# Editing a nanobody against the regulatory protein ArsR

The starting design is a 126-residue nanobody that sits against a largely helical face of its target, the regulatory protein ArsR from Candidatus Moranbacteria. The target sequence may cover only one domain of the protein.

Target sequence: MIDLCNFLKIISDKNRLKIICLLGNESLCVCKIFKSLNLSQKLTSHHLGQLKKAGILERKKRGSFAYYNLNKKILKEKSKLLNQLTR

Starting nanobody: QVQLQESGGGLVQAGGSLRLSCAASGNTSDLPLMGWYRQAPGKERELVASIFLFFFIRYADSVKGRFTISRDNAKNTVYLQMNSLKPEDTAVYYCAAGRPPRVIRLFLRLEAFKYWGQGTQVTVSS

Structure prediction before any mutation:
């Protein structure tokens, strides 16, 4: 319940939702993310940090770039809980 | 602005299948919720299915087990696979998209779509 509440708070931010929608099944670097969403690099990095801290994103470094993708396992777990609570 | 274009409607015999598609264009970065409504003549528009992001899915009771909603975020497209169609499924089907948050649209009771398609006719003959 409390962990689910925190999850809902994290995904309630408009910009964090845009990042989640943009990523989908892809792995994207920070520059692609902020350019695609027309957000500043600073704001984008902040939101990526929040999403990663919450377990929603995974971060992998490839060369000089960091890439992000969705943590599908966590999202499936949260979706299952949300469906049970809202049936 | 976002434009939604439905396709895949038509005439089909009872028991048959159709797959509806809805492509979103324009500023598509803000479409956390996508879904399908339908409206039969003389009836109010009703929710058929919705998908939040790509994992929180709801169906109307009348279509559970027969219809499947999915989305392809890379193509900004939502689909409705309709199987075991019945004459009662005859309606204009509308694509809808956009809006949530406001505390995840009041704790996941969702809807409040911002954008609507023009609709596609589905006719199921007996």
């Amino acid at each position: 319940m409390i962990d689910l509440c925190n999850f809902l708070k994290i995904i309630s931010d408009k910009n964090r939702l845009k990042i989640i929608c943009l990523l989908g099944n892809e792995s994207l670097c920070v520059c692609k993310i902020f350019k695609s969403l027309n957000l500043s690099q600073k704001l984008t990095s902040h939101h990526l940090g929040q999403l990663k801290k919450a377990g929603i994103l995974e971060r992998k470094k490839r060369g000089s770039f960091a890439y992000y993708n969705l943590n599908k396992k966590i999202l499936k777990e949260k979706s299952k809980l949300l469906n049970q609570l809202t049936r | 602005q976002v434009q939604l274009q439905e396709s895949g409607g038509g005439l089909v015999q009872a028991g048959g299948s159709l797959r509806l598609s809805c492509a979103a264009s324009g500023n598509t970065s803000d479409l956390p919720l996508m879904g399908w409504y339908r409206q039969a003549p003389g009836k109010e528009r009703e929710l058929v299915a919705s998908i939040f992001l790509f994992f929180f899915i709801r169906y109307a009771d009348s279509v559970k087990g027969r219809f499947t909603i999915s989305r392809d975020n890379a193509k900004n497209t939502v689909y409705l696979q309709m199987n075991s169609l019945k004459p009662e499924d005859t309606a204009v089907y509308y694509c809808a998209a956009g809006r949530p948050p406001r505390v995840i649209r009041l704790f996941l009771r969702l809807e409040a779509f911002k954008y609507w398609g023009q609709g596609t006719q589905v006719t199921v003959s007996s």

Residues are numbered sequentially along each chain, without an antibody numbering scheme. The structures and binding effects described here, however plausible, are computed predictions and have not been measured.

The nanobody's CDR2 loop makes many of the contacts. Its L53 lies against target L17 and I20, F54 against L70 and L75, F55 against L75 and S79, and F56 against L82 and N83. Hydrogen bonds join F55 to target S79, through the backbone, and R58 to target T86.

In CDR3, P101, I104, F107 and L108 together cover target L8, I11, S12, L17 and L82. In CDR1, D30 forms a salt bridge with target K14 and rests on K18, while framework N73 hydrogen-bonds to the backbone of target C21.

Each round edits the nanobody and compares the result with the parent, the best design up to that point.

## Round 1: I57M

Is I57M predicted to weaken binding? No, binding looks unaffected, and the parent stays.

I57 in CDR2 only grazes target N83, and methionine does the same. Trading a branched hydrophobic side chain for a flexible one probably matters little with so slight a contact.

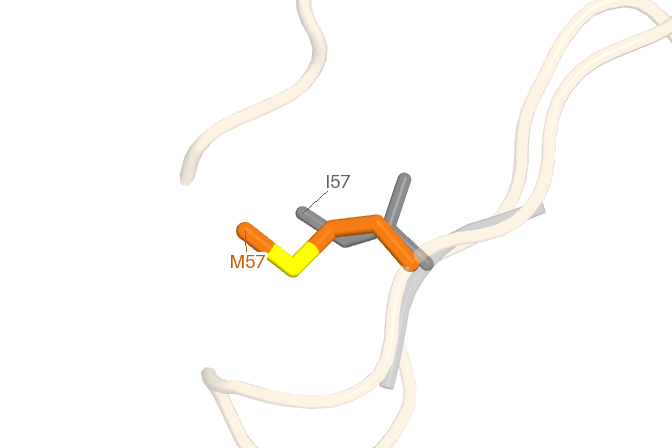
I57M, with no target residue near enough to draw; close-ups show old side chains in gray, new ones in orange and target residues in blue. The close-ups each come from a single predicted structure, whose polar contacts are dashed; some don't hold up in repeat predictions, and the text doesn't count them.

## Round 2: S29T, F55Y, F107I and L108F

Does the variant with S29T, F55Y, F107I and L108F come out better, worse or tied? Tied in predicted binding, so the parent stays.

Y55 keeps the contacts with target L75 and S79, reaches K72 and K76, and adds a hydrogen bond to N25. Binder I57 and R58 also gain hydrogen bonds. However, both CDR3 edits give up target L8: I107 only brushes L82, and F108 moves to N83. T29 in CDR1 loses a faint touch on target K18. The gains and losses may cancel.

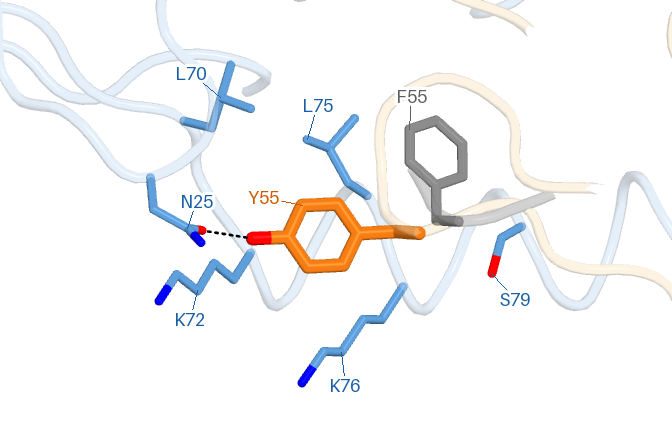
F55Y beside target N25, L70, K72, L75, K76 and S79.

## Round 3: L31I, L53S, F56Y and P101V

Do L31I, L53S, F56Y and P101V weaken or strengthen the predicted grip? They weaken it, and the parent stays.

The variant has no reliable pose, so only the old contacts offer clues. L31 skims target C21, and P101 rests on S12 and L17. L53S puts a polar group by target L17 and I20, while F56Y adds a hydroxyl to the ring lying on L82 and N83. Polar groups can be costly on a greasy surface, but no single edit can be blamed.

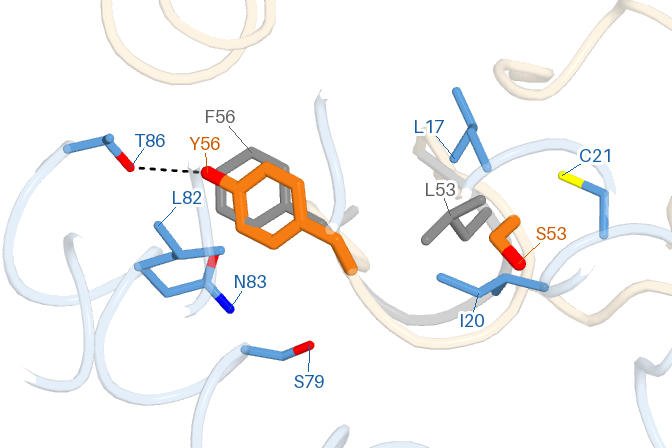
F56Y and L53S with target L17, I20, C21, S79, L82, N83 and T86.

## Round 4: P32F

Should we expect P32F to weaken binding? No, it is predicted to strengthen it, and the variant becomes the parent.

P32 in CDR1 hardly reaches target L17 and C21. Phenylalanine lies against both, as well as K14 and K18. Lysine has a long hydrocarbon stem beneath its charge, so these four residues can offer a ring a nonpolar bed. Filling that space probably explains the gain, which comes even though binder L108 loses target L8.

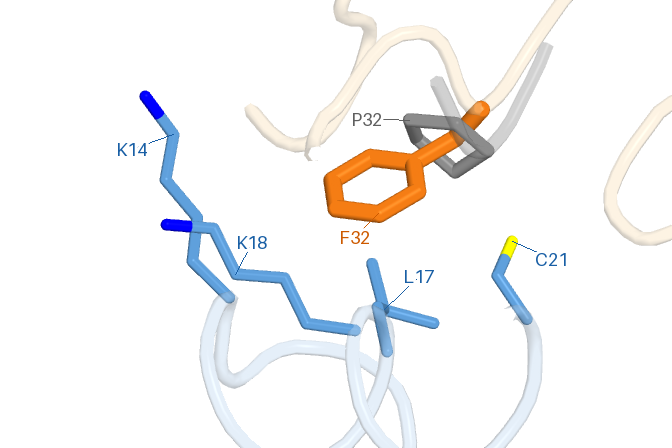
P32F against target K14, L17, K18 and C21.

## Round 5: L53A and V103I

Is the L53A and V103I variant better, worse or a tie? Better, by prediction, and both edits carry forward.

L53 rests on target L17, whereas alanine only brushes L17, I20 and C21. Position 103 in CDR3 has no lasting contact before or after. Elsewhere, binder F54 gains packing against target N25, and N73 against C21. A smaller residue at 53 may let its neighbours settle closer, though the two edits are not tested apart.

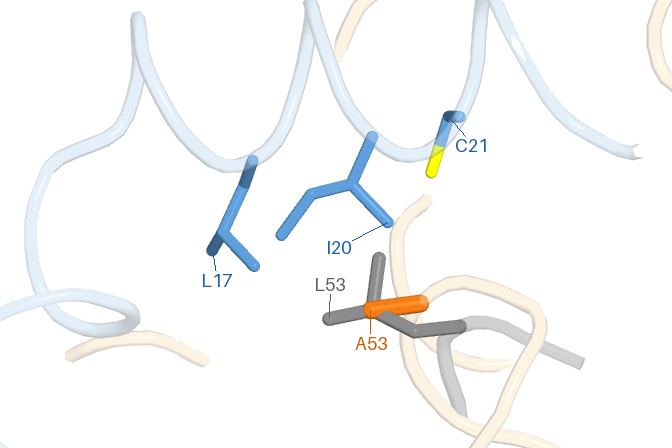
L53A near target L17, I20 and C21.

## Round 6: F54P, I57M and F107L

What do F54P, I57M and F107L do to the modelled grip? They strengthen it, making this variant the parent.

By now F54 lies over target G24, N25, L70 and K72. Proline sits instead on I20 and C21, and neighbouring F55 also gains I20. Proline restricts the backbone, so it may hold CDR2 in a shape that suits this hydrophobic patch. M57 keeps a backbone hydrogen bond to target N83, while L107 only grazes L8 and T86, where phenylalanine made fuller contact. The credit belongs to the set.

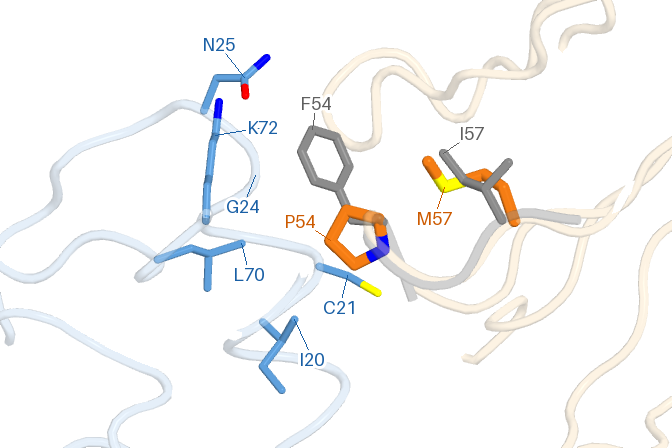
F54P and I57M with target I20, C21, G24, N25, L70 and K72.

## Round 7: F56S and P101H

Are F56S and P101H predicted to weaken binding? Yes, greatly, and the parent stays.

No trustworthy pose emerges. In the parent, F56 spans target S79, L82 and N83, a surface far too broad for serine to cover. P101H puts a larger, polar ring where proline meets target S12 and L17. Either edit could account for the loss.

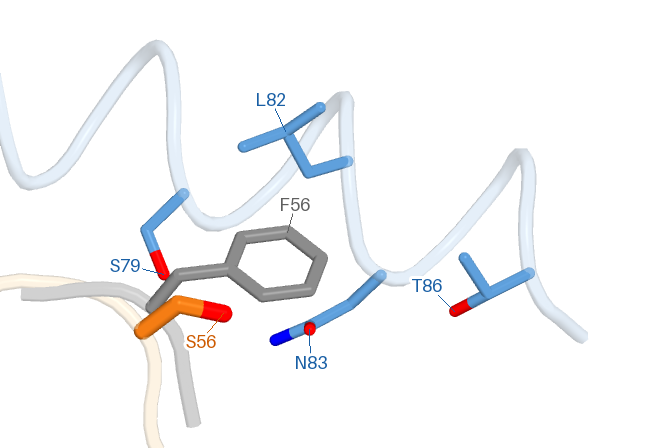
F56S beside target S79, L82, N83 and T86.

## Round 8: R102D, I104L, L106A and L108G

Where do R102D, I104L, L106A and L108G leave the design: better, worse or tied? Better in predicted binding, and all four enter the parent.

All lie in CDR3. D102 grazes target S12, which arginine did not steadily reach. Position 104 trades packing on target I11 and S12 for a light touch on L82. G108 gives up L8 and L82, and position 106 remains out of contact.

Meanwhile, binder I103 now lies on target I11 and L82, and L107 on T86, although D30 loses a salt bridge with K18 and P101 leaves L17. Trimming side chains may let the loop reseat, with I103 taking over the hydrophobic contacts.

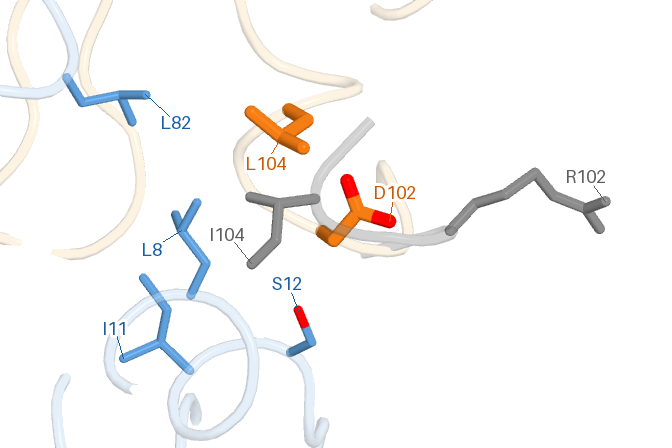
I104L and R102D with target L8, I11, S12 and L82.

## Round 9: F32I, F52M, P101T and L107H

Do F32I, F52M, P101T and L107H loosen or tighten the predicted hold? They loosen it severely, so the parent stays.

The variant cannot be placed with confidence. It loses two rings that meet target L17: F32, which also covers K14, K18 and C21, and F52 in CDR2. It also replaces P101, which skims target S12, and L107, which rests on T86. Losing F32 is a plausible cause given round 4, but it is not isolated here.

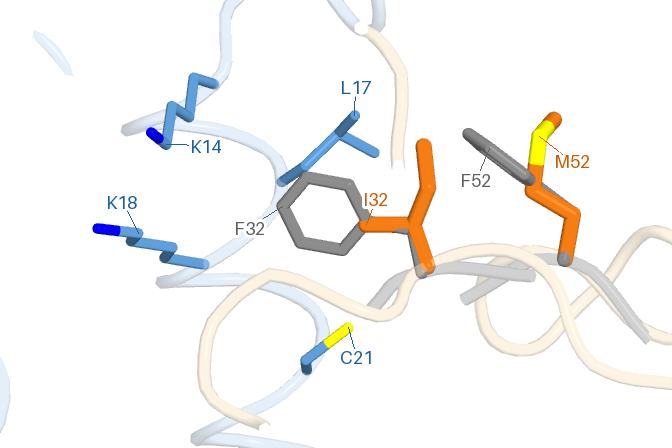
F32I and F52M, laid onto the parent's pose, with target K14, L17, K18 and C21.

## Round 10: P101A, L110E and K114D

Do P101A, L110E and K114D weaken modelled binding? No, it looks about the same, and the parent stays.

P101 only skims target S12, while alanine brushes I11, S12, D13, K14 and L17 without settling on any. CDR3 positions 110 and 114 make no lasting contact before or after. The added negative charge thus finds no steady partner.

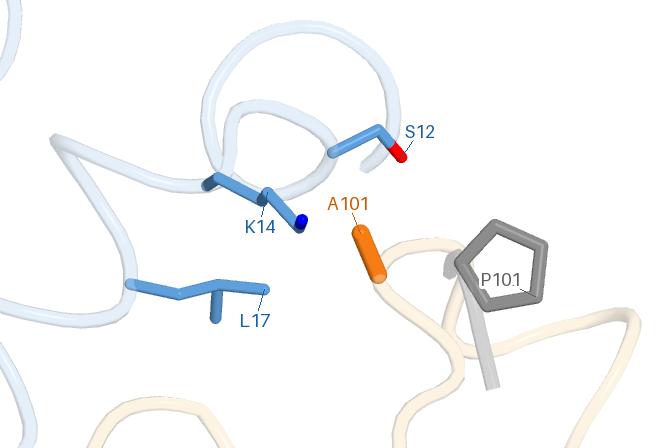
P101A near target S12, K14 and L17.

## Round 11: F56Q and L107V

Is the variant with F56Q and L107V predicted to be better, worse or level? Much worse, so the parent stays.

There is no dependable pose. Glutamine replaces the flat hydrophobic ring on target S79, L82 and N83 with a flexible polar chain, and valine shortens the side chain that reaches T86. Every variant replacing F56 has fared worse, which suggests the ring matters, although each carries other edits.

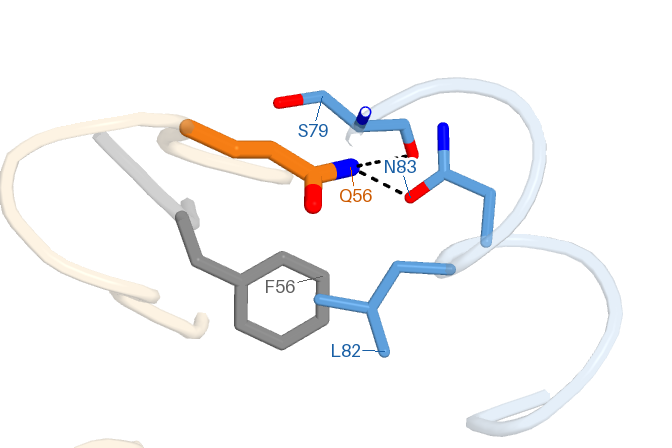
F56Q beside target S79, L82 and N83.

## Round 12: F55Y, R58N and L107G

Would F55Y, R58N and L107G weaken or strengthen the computed grip? They weaken it sharply, and the parent stays.

This variant also lacks a credible pose. F55 now nestles among target F7, I11, I20 and L75, where a hydroxyl may be harder to accommodate than it was in round 2. Asparagine is probably too short to reproduce the hydrogen bonds from R58 to target N83 and T86, and glycine removes the side chain lying on T86. Any of these could contribute.

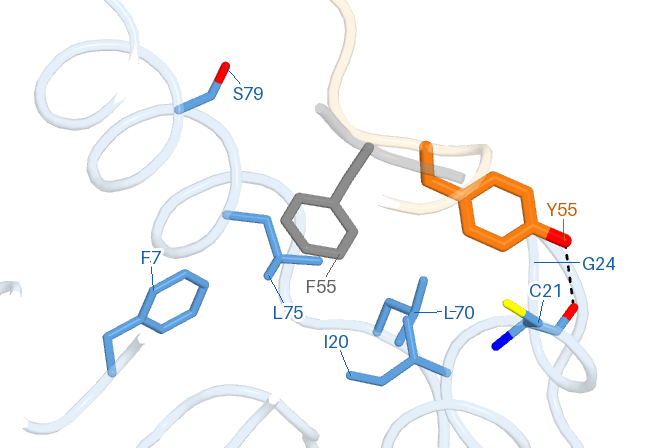
F55Y with target F7, I20, C21, G24, L70, L75 and S79.

## Round 13: F52W and L107S

Are F52W and L107S expected to weaken binding? Yes, they are, and the parent stays.

Tryptophan keeps the contact with target L17 and adds I11. Serine, however, loses target T86, and binder N73 no longer rests on C21. The larger ring may nudge the nanobody out of place, or the loss at T86 may outweigh what the ring adds.

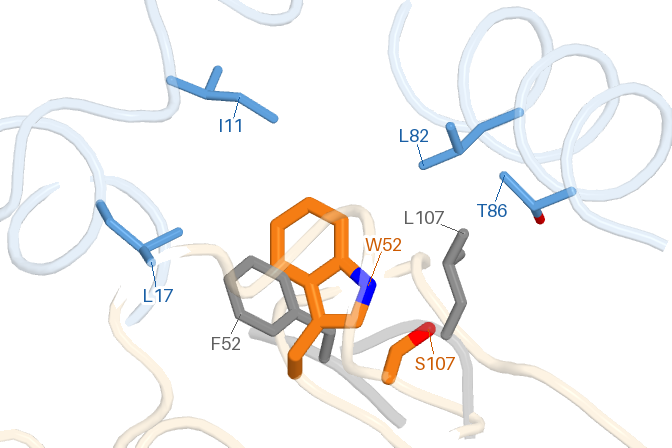
F52W and L107S with target I11, L17, L82 and T86.

## Round 14: F55L

How does the F55L variant rate: better, worse or tied? Far worse in predicted binding, so the parent stays.

Leucine retains target I11, I20 and L75 and the backbone hydrogen bond to S79, but it no longer reaches F7. Binder R58 also loses its hydrogen bond to target N83. This lone edit suggests that hydrophobicity is not enough here: the site seems to need the reach and flat shape of an aromatic ring.

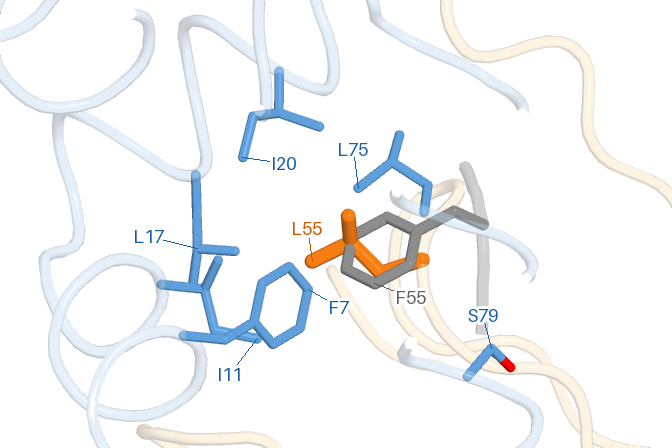
F55L among target F7, I11, L17, I20, L75 and S79.

## Round 15: P100T

Does P100T weaken or strengthen the predicted grip? Neither, it is essentially unchanged, and the parent stays.

Neither proline nor threonine at this CDR3 position stays in contact with the target. Binder N73 loses its packing on target C21, apparently at little cost.

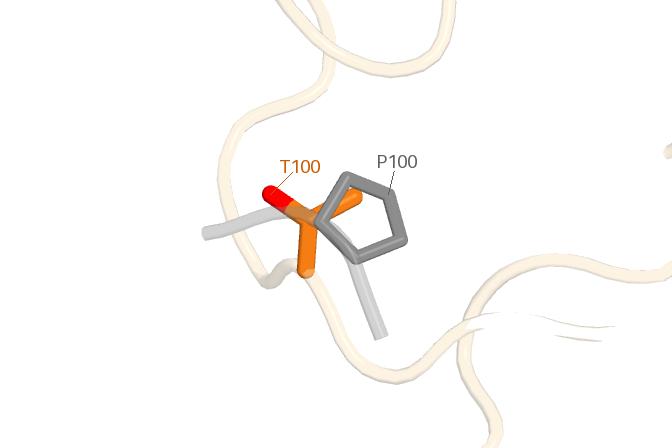
P100T, with no target residue close enough to draw.

## Round 16: P101A

Is P101A alone predicted to weaken binding? Yes, by a large margin, and the parent stays.

Proline only grazes target S12, and alanine makes no lasting contact. Yet the pose shifts: binder I103 gains target L8, while F55 loses F7, as happens in round 14. Proline may help by shaping CDR3. The same edit is tolerated alongside L110E and K114D in round 10, however, so any such role depends on context, and the contacts do not explain the difference.

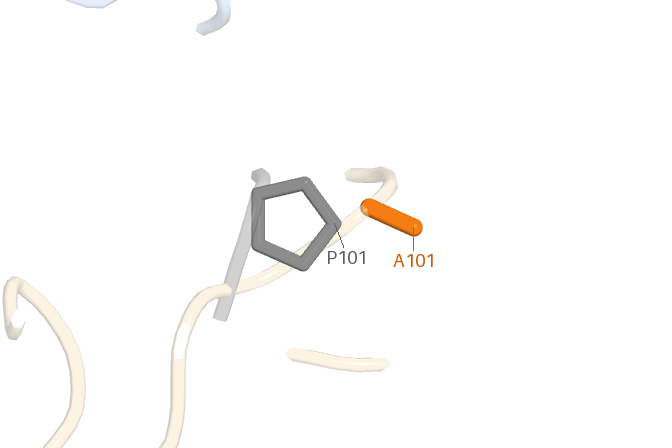
P101A, with no target residue within drawing range.

## Round 17: L110E

Does the L110E variant come out ahead, behind or tied? Tied, by prediction, so the parent stays.

Neither residue holds a contact with the target, which probably explains why a charge can replace a hydrophobic side chain here, as it does in round 10.

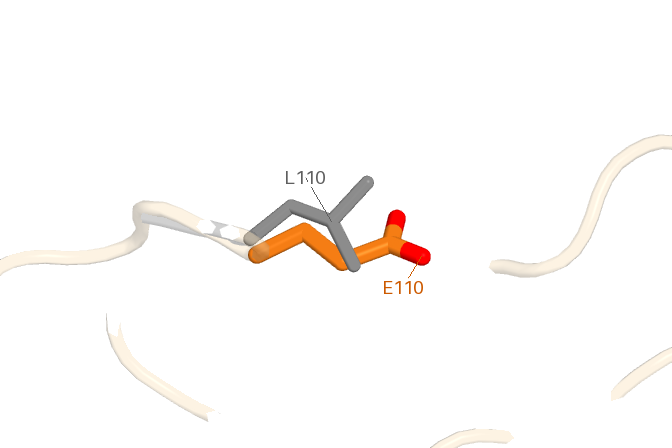
L110E, with no target residue near enough to show.

## Round 18: F113Y

Does F113Y loosen or tighten the modelled hold? Neither, it is much the same, and the parent stays.

This CDR3 ring has no steady target contact with or without the hydroxyl, so the added polar group likely has little to gain or disturb.

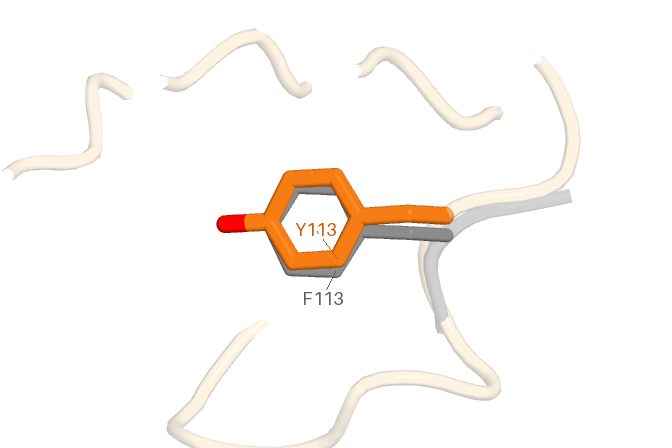
F113Y, with no target residue close enough to appear.

## The final design and what ArsR wants

The best design is the one made in round 8. It carries P32F, L53A, F54P, I57M, R102D, V103I, I104L, L106A, F107L and L108G. It is predicted to bind far better than the starting nanobody, and its interface is modelled with confidence.

Final nanobody: QVQLQESGGGLVQAGGSLRLSCAASGNTSDLFLMGWYRQAPGKERELVASIFAPFFMRYADSVKGRFTISRDNAKNTVYLQMNSLKPEDTAVYYCAAGRPPDILRALGRLEAFKYWGQGTQVTVSS

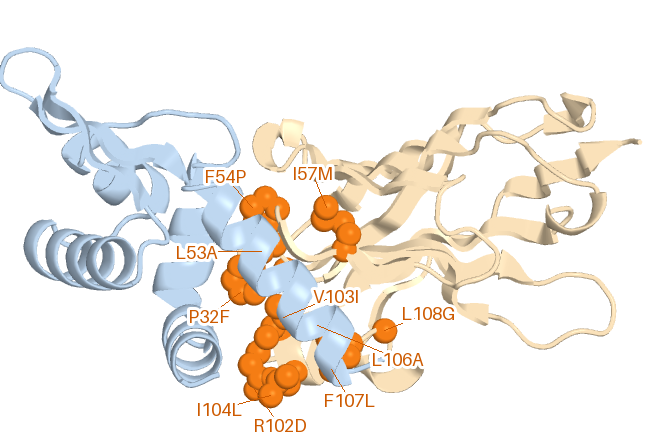
The final complex, with the target in pale blue, the nanobody in pale orange and side chains that differ from the start as orange spheres.

The predictions favor aromatic rings on the target's helices. The clearest cases, each supported by a lone edit, are binder F32 across target K14, L17, K18 and C21, and binder F55 among target F7, I11, I20 and L75. Binder F56 on target S79, L82 and N83, and F52 on L17, also look worth keeping, though that evidence comes from combined edits.

Around these rings, the predictions favor compact residues at 53 and 54, with proline on target I20 and C21, and hydrophobic side chains at 103 and 107, facing target I11, L82 and T86. The polar contacts come from binder D30 pairing with target K14, R58 bonding to target N83 and T86, and backbone hydrogen bonds from positions 55 and 57 to target S79 and N83.

The modelled outcomes argue against shrinking F55, putting polar residues at 56 or 107, or replacing P101 with alanine on its own. Binder positions 100, 110 and 113, which make no steady contact with the target, tolerate the edits tried but offer no predicted gain.